A protein surface that mixes small hydrophobic patches with hydroxyl groups and charges poses a problem of balance. A binder has to cover the greasy parts closely while giving each polar group either a partner or access to water. The site considered here, on an archaeal CoA-binding domain-containing protein, is such a surface: a helix and its neighboring loops, where leucine, valine and proline lie among serine, threonine, lysine and glutamate.

The target sequence is: MQKTIAVIGASADRQKFGNKAVRAYKEKGWKVFPVNLKEKEIEGLKCYASILDLPGKPDRVSVYLPPTVTLSLIPELRKAKVKEVILNPGAESDELIAALKKKGIKPIMICSIRAIGVDPDAM

The binder is a 117-residue nanobody that starts as: EVQLVESGGGLVQPGGSLTLSCAASGFTIRKAIMAWYRQAPGKKRELVAYINRRGNIGYMKSVKGRFTISRDNAKNSVYLQMNSLRAEDTAVYYCAAFDLLDLEEYWGQGTLVTVSS

Predicted structure:
Amino acid sequence: MQKTIAVIGASADRQKFGNKAVRAYKEKGWKVFPVNLKEKEIEGLKCYASILDLPGKPDRVSVYLPPTVTLSLIPELRKAKVKEVILNPGAESDELIAALKKKGIKPIMICSIRAIGVDPDAM
Amino acid sequence: EVQLVESGGGLVQPGGSLTLSCAASGFTIRKAIMAWYRQAPGKKRELVAYINRRGNIGYMKSVKGRFTISRDNAKNSVYLQMNSLRAEDTAVYYCAAFDLLDLEEYWGQGTLVTVSS
């Protein structure tokens, strides 16, 4: 069974970690759902404007957004019934962590690229 | 060039009120998340309030009920109404914008608010 990941804050810019994450997970055989408000496609994959637009519930949700942006998205995460999110380095803050926990969403503070055995600097 | 220019800071007595303004140029705030941060001397910068493009608002716990963030897309501006001010509200207040289309963040230079007898 193919594992699925949503990359919230995916980017068309190949130098950004939100792009590197899309490429790393695709290379490791995951089904990748890039989420970005502007883009229609990222790295040849359909890009979704919101976590709510995904065709199925992802096994993993990884965030590459400033903490204030993610705070503003908590209602959408709740509506999508997301139970946990990976907050990559720079995406976390004390306020965000507390707000997620209060809403029943478990924050995981790790690098999602390293979590599948990939060096982000090699991407 | 994107600029955020804060104004409205100053000296005010405890219990008083101030309205901070942030005028944006070089981009439209309509599709951005706008926020106010503050930094007191010797402390880290902290989020005070945010408002997203759909009007969803969040406040830090210590200001909820006293501060109100609002936006005026026609004037490309965001405001922070601060009521019932306390000495602990003394800080430099920064306007921030998080542009969701370009995934860029922009910061103002700050405006000083001093709450003192």

Every structure and outcome described here is computed, and none has been measured. Residues are numbered sequentially along each chain, not by an antibody scheme. Each variant is built on the template, meaning the best design so far, and compared with it.

At the start, the nanobody's Ile33, Tyr50 and Phe98, from the binding loops CDR1, CDR2 and CDR3 respectively, lie against the target between Pro66 and Ser72. Its Arg53, Leu100 and Leu101 gather around target Leu37, while its Asp102 and Glu104 pair with target lysines.

Arginine in place of Tyr50, in CDR2, greatly weakens predicted binding. The tyrosine rests on Thr68, Leu71 and Ser72 of the target helix, whereas the arginine variant cannot be placed on the target with confidence. A flexible, charged chain is probably a poor substitute for a flat ring there.

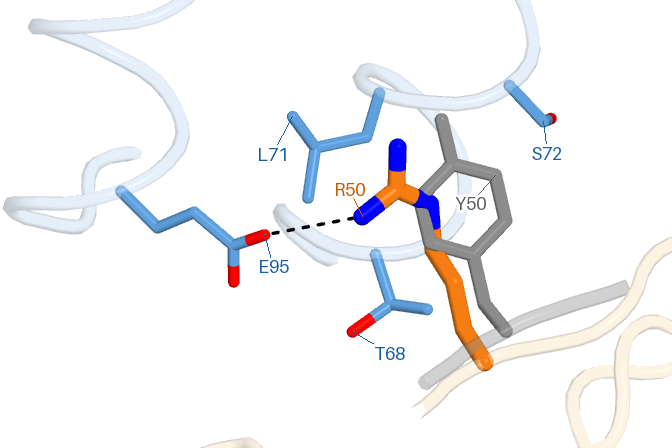
Arginine in place of Tyr50, with the old side chain gray, the new one orange, and target Thr68, Leu71, Ser72 and Glu95 blue. The close-ups each come from a single predicted structure, whose polar contacts are dashed; only those that persist from model to model count as bonds in the text.

One would expect the variant with threonine in place of Asp102, in CDR3, to bind about as tightly as the template. The salt bridge to target Lys38 disappears, and threonine finds no lasting partner. Binder Leu101 also leaves Lys38, while binder Leu47 meets target Glu95. The charge pair seems dispensable, but with no clear gain the template keeps aspartate.

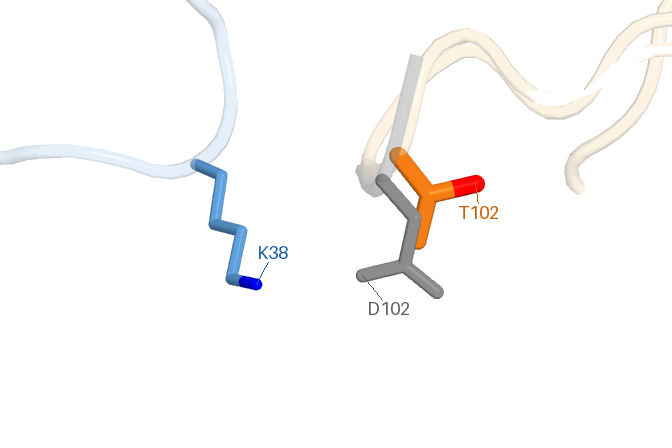
Threonine in place of Asp102, shown with target Lys38.

Leucine in place of Phe98, in CDR3, shifts predicted binding sharply for the worse. Phenylalanine covers target Pro66, Thr68 and Val69, where a loop enters the helix, and without it no reliable complex emerges. Leucine is also hydrophobic, so the breadth and flatness of the ring probably matter.

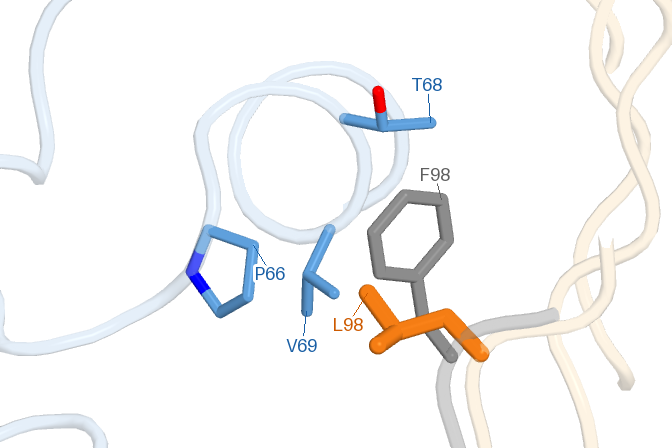
Leucine in place of Phe98, shown with target Pro66, Thr68 and Val69.

Isoleucine in place of Asp102 weakens predicted binding. Where aspartate pairs with target Lys38, this variant has no dependable bound arrangement. Losing the salt bridge is unlikely to be the whole cause, since threonine loses it too. The position may prefer a side chain that interacts well with water.

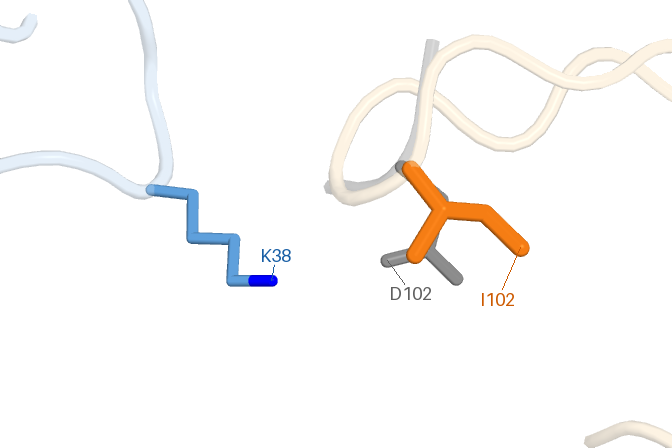
Isoleucine in place of Asp102, shown with target Lys38.

With leucine in place of Arg53, in CDR2, one would expect binding about as tight as the template's. Arginine leans on target Leu37, which leucine only grazes, and the bridge from binder Asp102 to target Lys38 is lost. Neither contact appears decisive, and arginine stays.

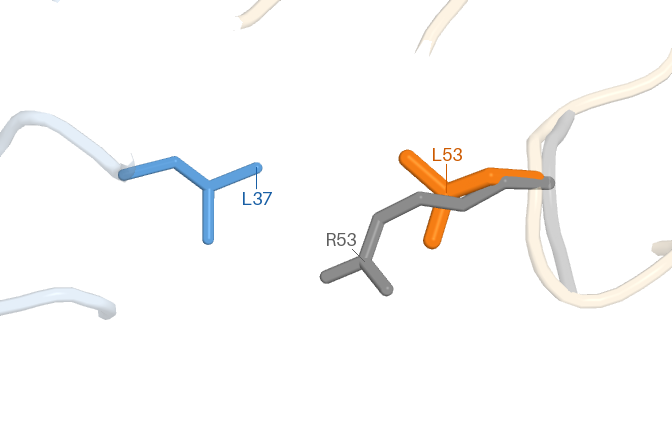
Leucine in place of Arg53, shown with target Leu37.

Tryptophan in place of Glu105, in CDR3, brings a large favorable shift in predicted binding. Glutamate hardly reaches target Pro66, but tryptophan settles against it. Aromatic faces pair well with proline rings, which plausibly explains the gain.

The surrounding interface also adjusts. Binder Lys31 meets target Leu37, and binder Ile33 and Leu47 meet target Thr68. Meanwhile, binder Phe98, Leu100 and Asp102 let go of target Thr68, Val69 and Lys38, respectively. This variant becomes the template.

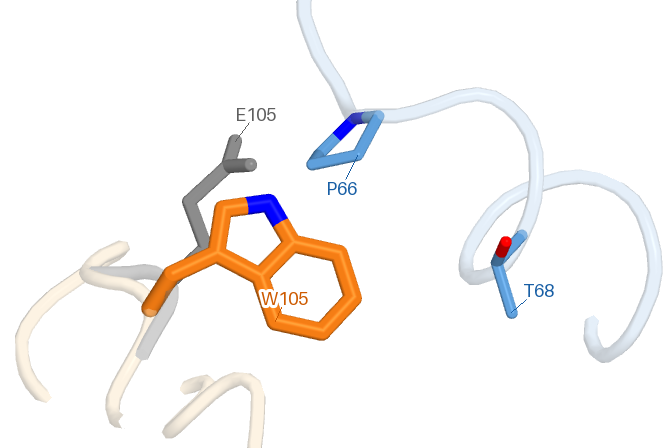
Tryptophan in place of Glu105, shown with target Pro66 and Thr68.

Tyrosine in place of Arg54, in CDR2, strengthens predicted binding. Arginine lies along target Glu76 and forms a salt bridge with it. Tyrosine gives up the bridge but still touches Glu76, adding contact with target Leu73 and a hydrogen bond to target Ser50. Binder Asn56 now hydrogen bonds to Glu76, so the acid keeps a polar partner. These gains may together outweigh the lost charge pair, and Tyr54 joins the template.

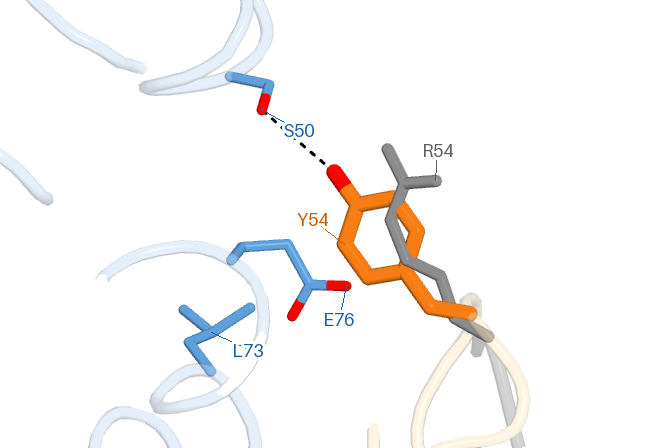
Tyrosine in place of Arg54, shown with target Ser50, Leu73 and Glu76.

The variant with aspartate in place of Asn56, in CDR2, is expected to bind far more weakly. Asparagine hydrogen bonds to target Glu76 and the backbone of target Ser72, and touches target Pro75. Aspartate keeps only the proline contact. Although nearly the same shape, its side chain cannot donate hydrogen bonds and probably repels Glu76. Nearby, binder Asn52 loses a hydrogen bond to Ser72, and binder Tyr54 parts from target Ser50 and Leu73.

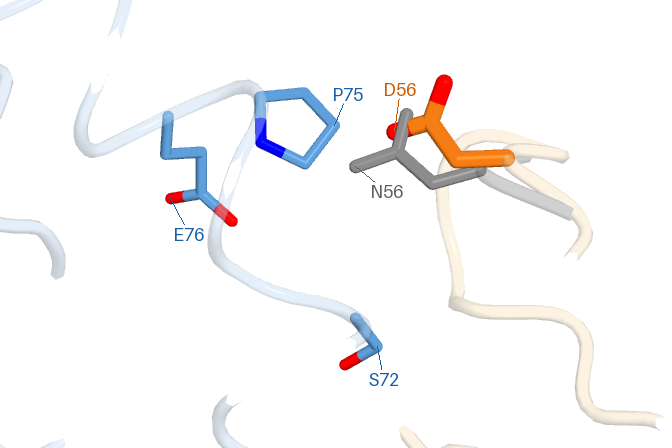
Aspartate in place of Asn56, shown with target Ser72, Pro75 and Glu76.

Histidine in place of Tyr50 causes a large unfavorable shift in computed binding. The tyrosine's seat on target Thr68, Leu71 and Ser72 gives way to an uncertain placement of the nanobody. A ring alone seems insufficient, perhaps because histidine's is smaller and more polar.

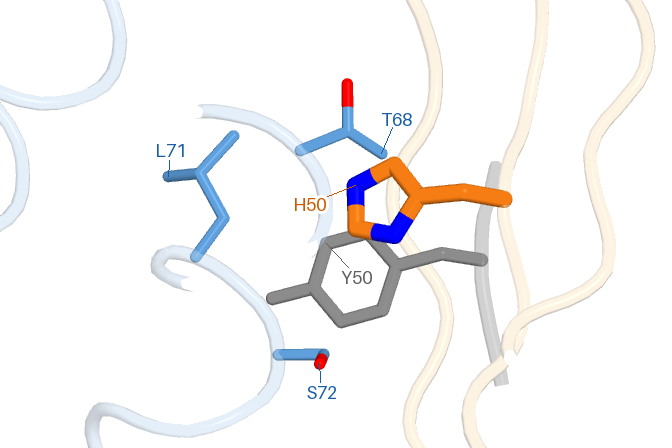
Histidine in place of Tyr50, shown with target Thr68, Leu71 and Ser72.

Valine in place of Ile33, in CDR1, strengthens modelled binding. Isoleucine touches target Thr68 and Val69, while valine, a carbon shorter, touches only Val69. The contacts do not explain the improvement, although relief of crowding is conceivable. Val33 is carried forward in the template.

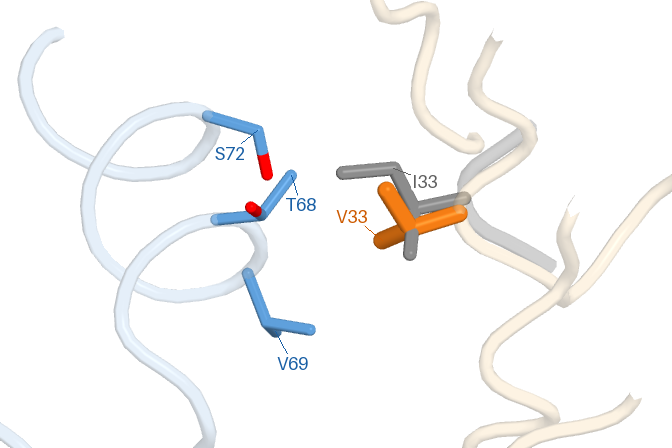
Valine in place of Ile33, shown with target Thr68, Val69 and Ser72.

One would expect lysine in place of Tyr50 to make binding much weaker. No convincing complex replaces the one in which tyrosine covers target Thr68, Leu71 and Ser72. As with arginine, a long chain with a charged tip appears ill suited to this patch.

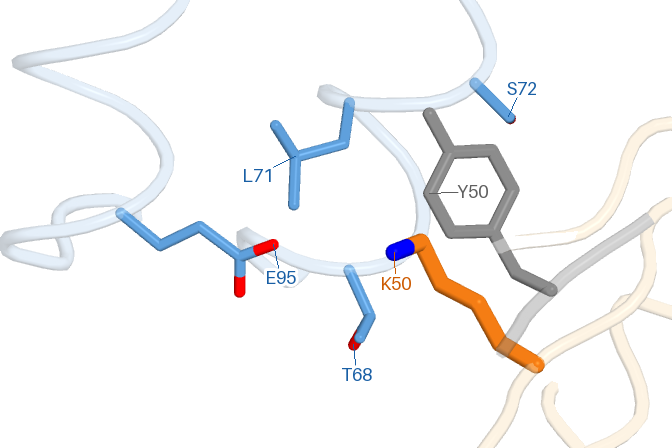
Lysine in place of Tyr50, shown with target Thr68, Leu71, Ser72 and Glu95.

Lysine in place of Tyr54 leaves predicted binding about where it was. Lysine gives up target Leu73 but stays against target Glu76 and forms a salt bridge with it. Binder Asn52 and Asn56 lose hydrogen bonds to target Ser72 and Glu76, respectively, while binder Phe98 reaches target Leu65. The exchanges seem to cancel, though the contacts do not show why lysine matches tyrosine when arginine, in an earlier template, falls short. Tyr54 remains.

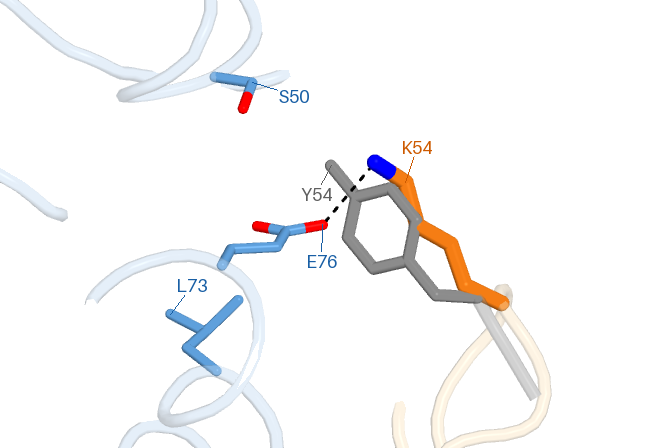
Lysine in place of Tyr54, shown with target Ser50, Leu73 and Glu76.

Tryptophan in place of Tyr50 weakens predicted binding. It still covers target Thr68, Leu71 and Ser72, but other contacts change. Binder Val33 moves from target Val69 to Ser72, binder Asn52 loses a hydrogen bond to Ser72, and binder Tyr54 leaves target Leu73. The larger ring may fit only at its neighbors' expense.

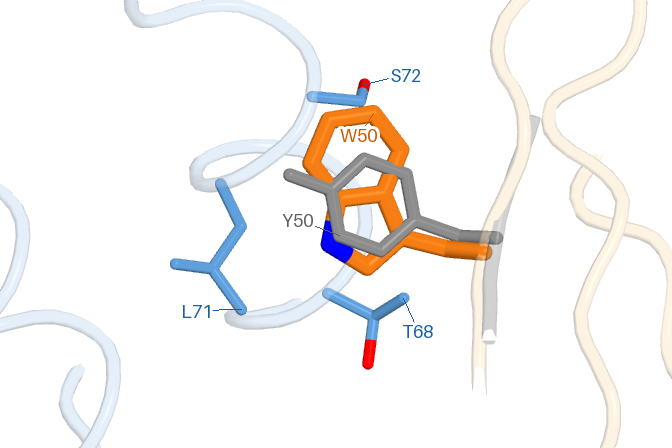
Tryptophan in place of Tyr50, shown with target Thr68, Leu71 and Ser72.

The variant with phenylalanine in place of Tyr50 is expected to bind about as tightly as the template. Its ring lies on target Thr68, Leu71 and Ser72 just as tyrosine's does. Because only the hydroxyl is removed, the comparison suggests that the six-membered ring does the work. The template retains tyrosine.

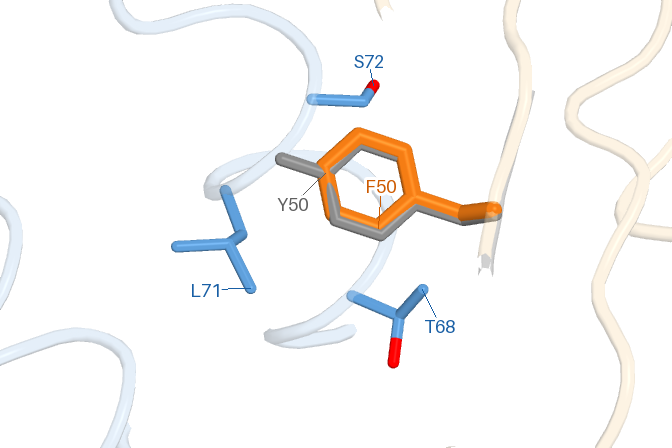
Phenylalanine in place of Tyr50, shown with target Thr68, Leu71 and Ser72.

Aspartate in place of Tyr50 moves predicted binding far in the unfavorable direction. The variant has no trustworthy bound position. A short carboxylate probably cannot cover target Thr68, Leu71 and Ser72 as the ring does, and would be costly to strip of water. Charges of either sign thus fare badly here.

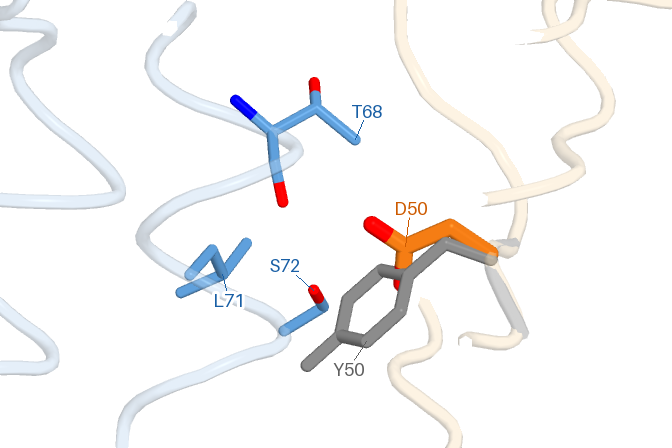
Aspartate in place of Tyr50, overlaid on the template's pose with target Thr68, Leu71 and Ser72.

Glutamine in place of Leu103, in CDR3, leaves predicted binding essentially unchanged. Leucine rests on target Ser11, whereas glutamine hydrogen bonds to the backbone of target Ala10. This loop seems to accept either kind of contact, and leucine is kept.

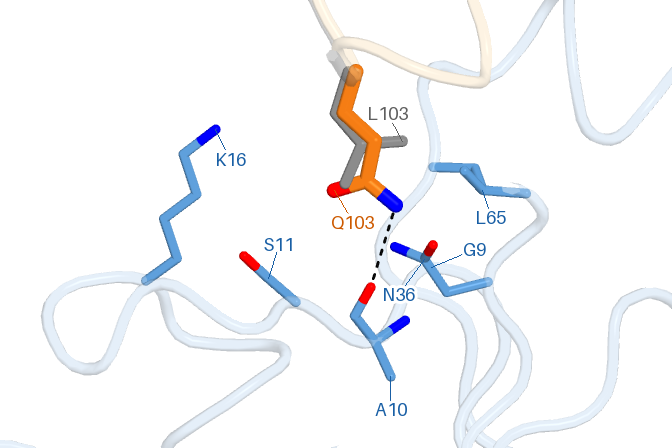
Glutamine in place of Leu103, shown with target Ala10, Ser11 and surrounding residues.

With isoleucine in place of Leu101, in CDR3, one would expect weaker binding. Leucine spans target Leu37 and Lys38, but isoleucine holds only Lys38. The side chains have identical atoms, so branching closer to the backbone probably puts Leu37 out of reach.

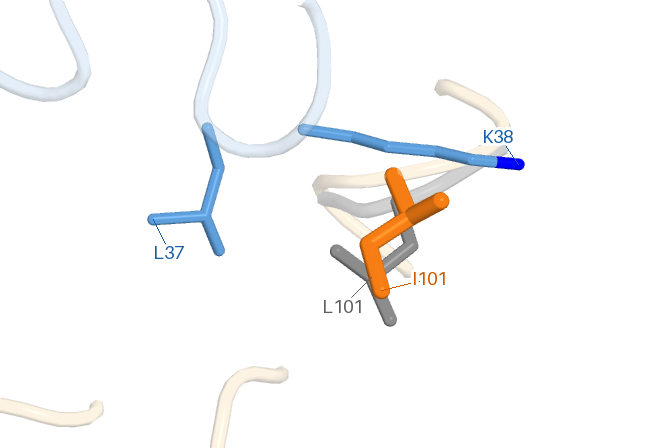
Isoleucine in place of Leu101, shown with target Leu37 and Lys38.

Methionine in place of Asn52, in CDR2, shifts modelled binding very unfavorably. Asparagine nestles against target Ser72 and hydrogen bonds to both its backbone and its side chain. With methionine, how the nanobody sits becomes unclear, plausibly because the longer, nonpolar side chain cannot supply those bonds.

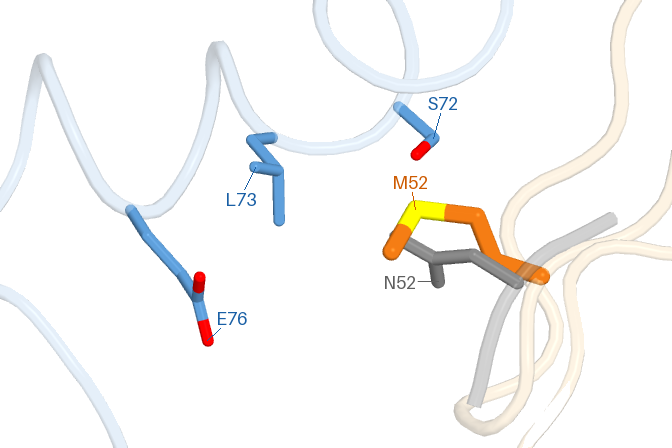
Methionine in place of Asn52, shown with target Ser72, Leu73 and Glu76.

Asparagine in place of Lys31, in CDR1, strengthens predicted binding. Both residues lie against target Leu37, so the contacts leave the gain unexplained. A shorter, neutral side chain may be easier to accommodate beside a leucine. Asn31 enters the template.

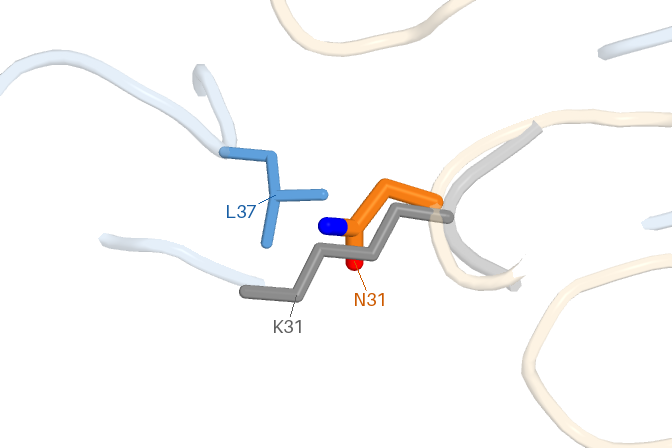
Asparagine in place of Lys31, shown with target Leu37.

This template is the best design overall. It combines Asn31, Val33, Tyr54 and Trp105, has a confidently modelled interface, and is predicted to bind far better than the starting nanobody.

Its sequence is: EVQLVESGGGLVQPGGSLTLSCAASGFTIRNAVMAWYRQAPGKKRELVAYINRYGNIGYMKSVKGRFTISRDNAKNSVYLQMNSLRAEDTAVYYCAAFDLLDLEWYWGQGTLVTVSS

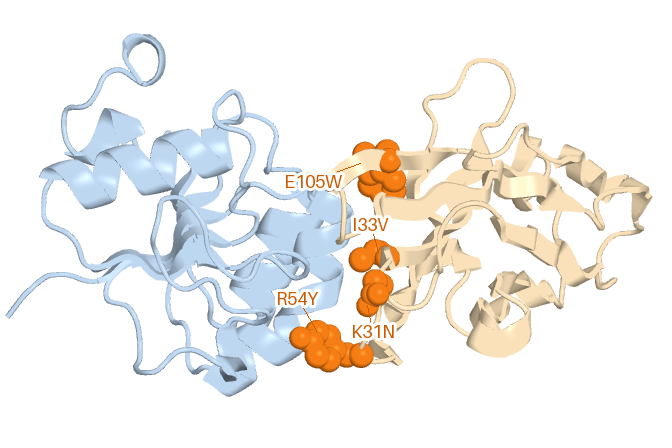
The whole final complex, with the target pale blue, the binder pale orange, and the side chains that differ from the start as orange spheres.

The predictions favor a binder that lays aromatic rings along the target helix and the proline before it. Binder position 50 calls for tyrosine or phenylalanine over target Thr68, Leu71 and Ser72. Phenylalanine suits position 98, against target Pro66 and Val69, and tryptophan at 105, the largest single gain, covers target Pro66 and Thr68 in the final design. At position 33, valine is preferred to isoleucine.

Further along the helix, they favor neutral amides at binder positions 52 and 56, which between them hydrogen bond to target Ser72 and Glu76, with tyrosine or lysine at 54. Around target Leu37, they favor leucine at binder position 101 and asparagine at 31. There is more freedom at binder positions 53, 102 and 103, which tolerate leucine, threonine and glutamine, respectively.

The binder substitutions predicted to cost most are a charged residue or histidine at 50, methionine at 52, aspartate at 56 and leucine at 98. Tryptophan at 50 and isoleucine at 101 or 102 are also best avoided. Added hydrophobicity appears to help on this surface only where the shape fits and the neighboring polar groups keep their partners.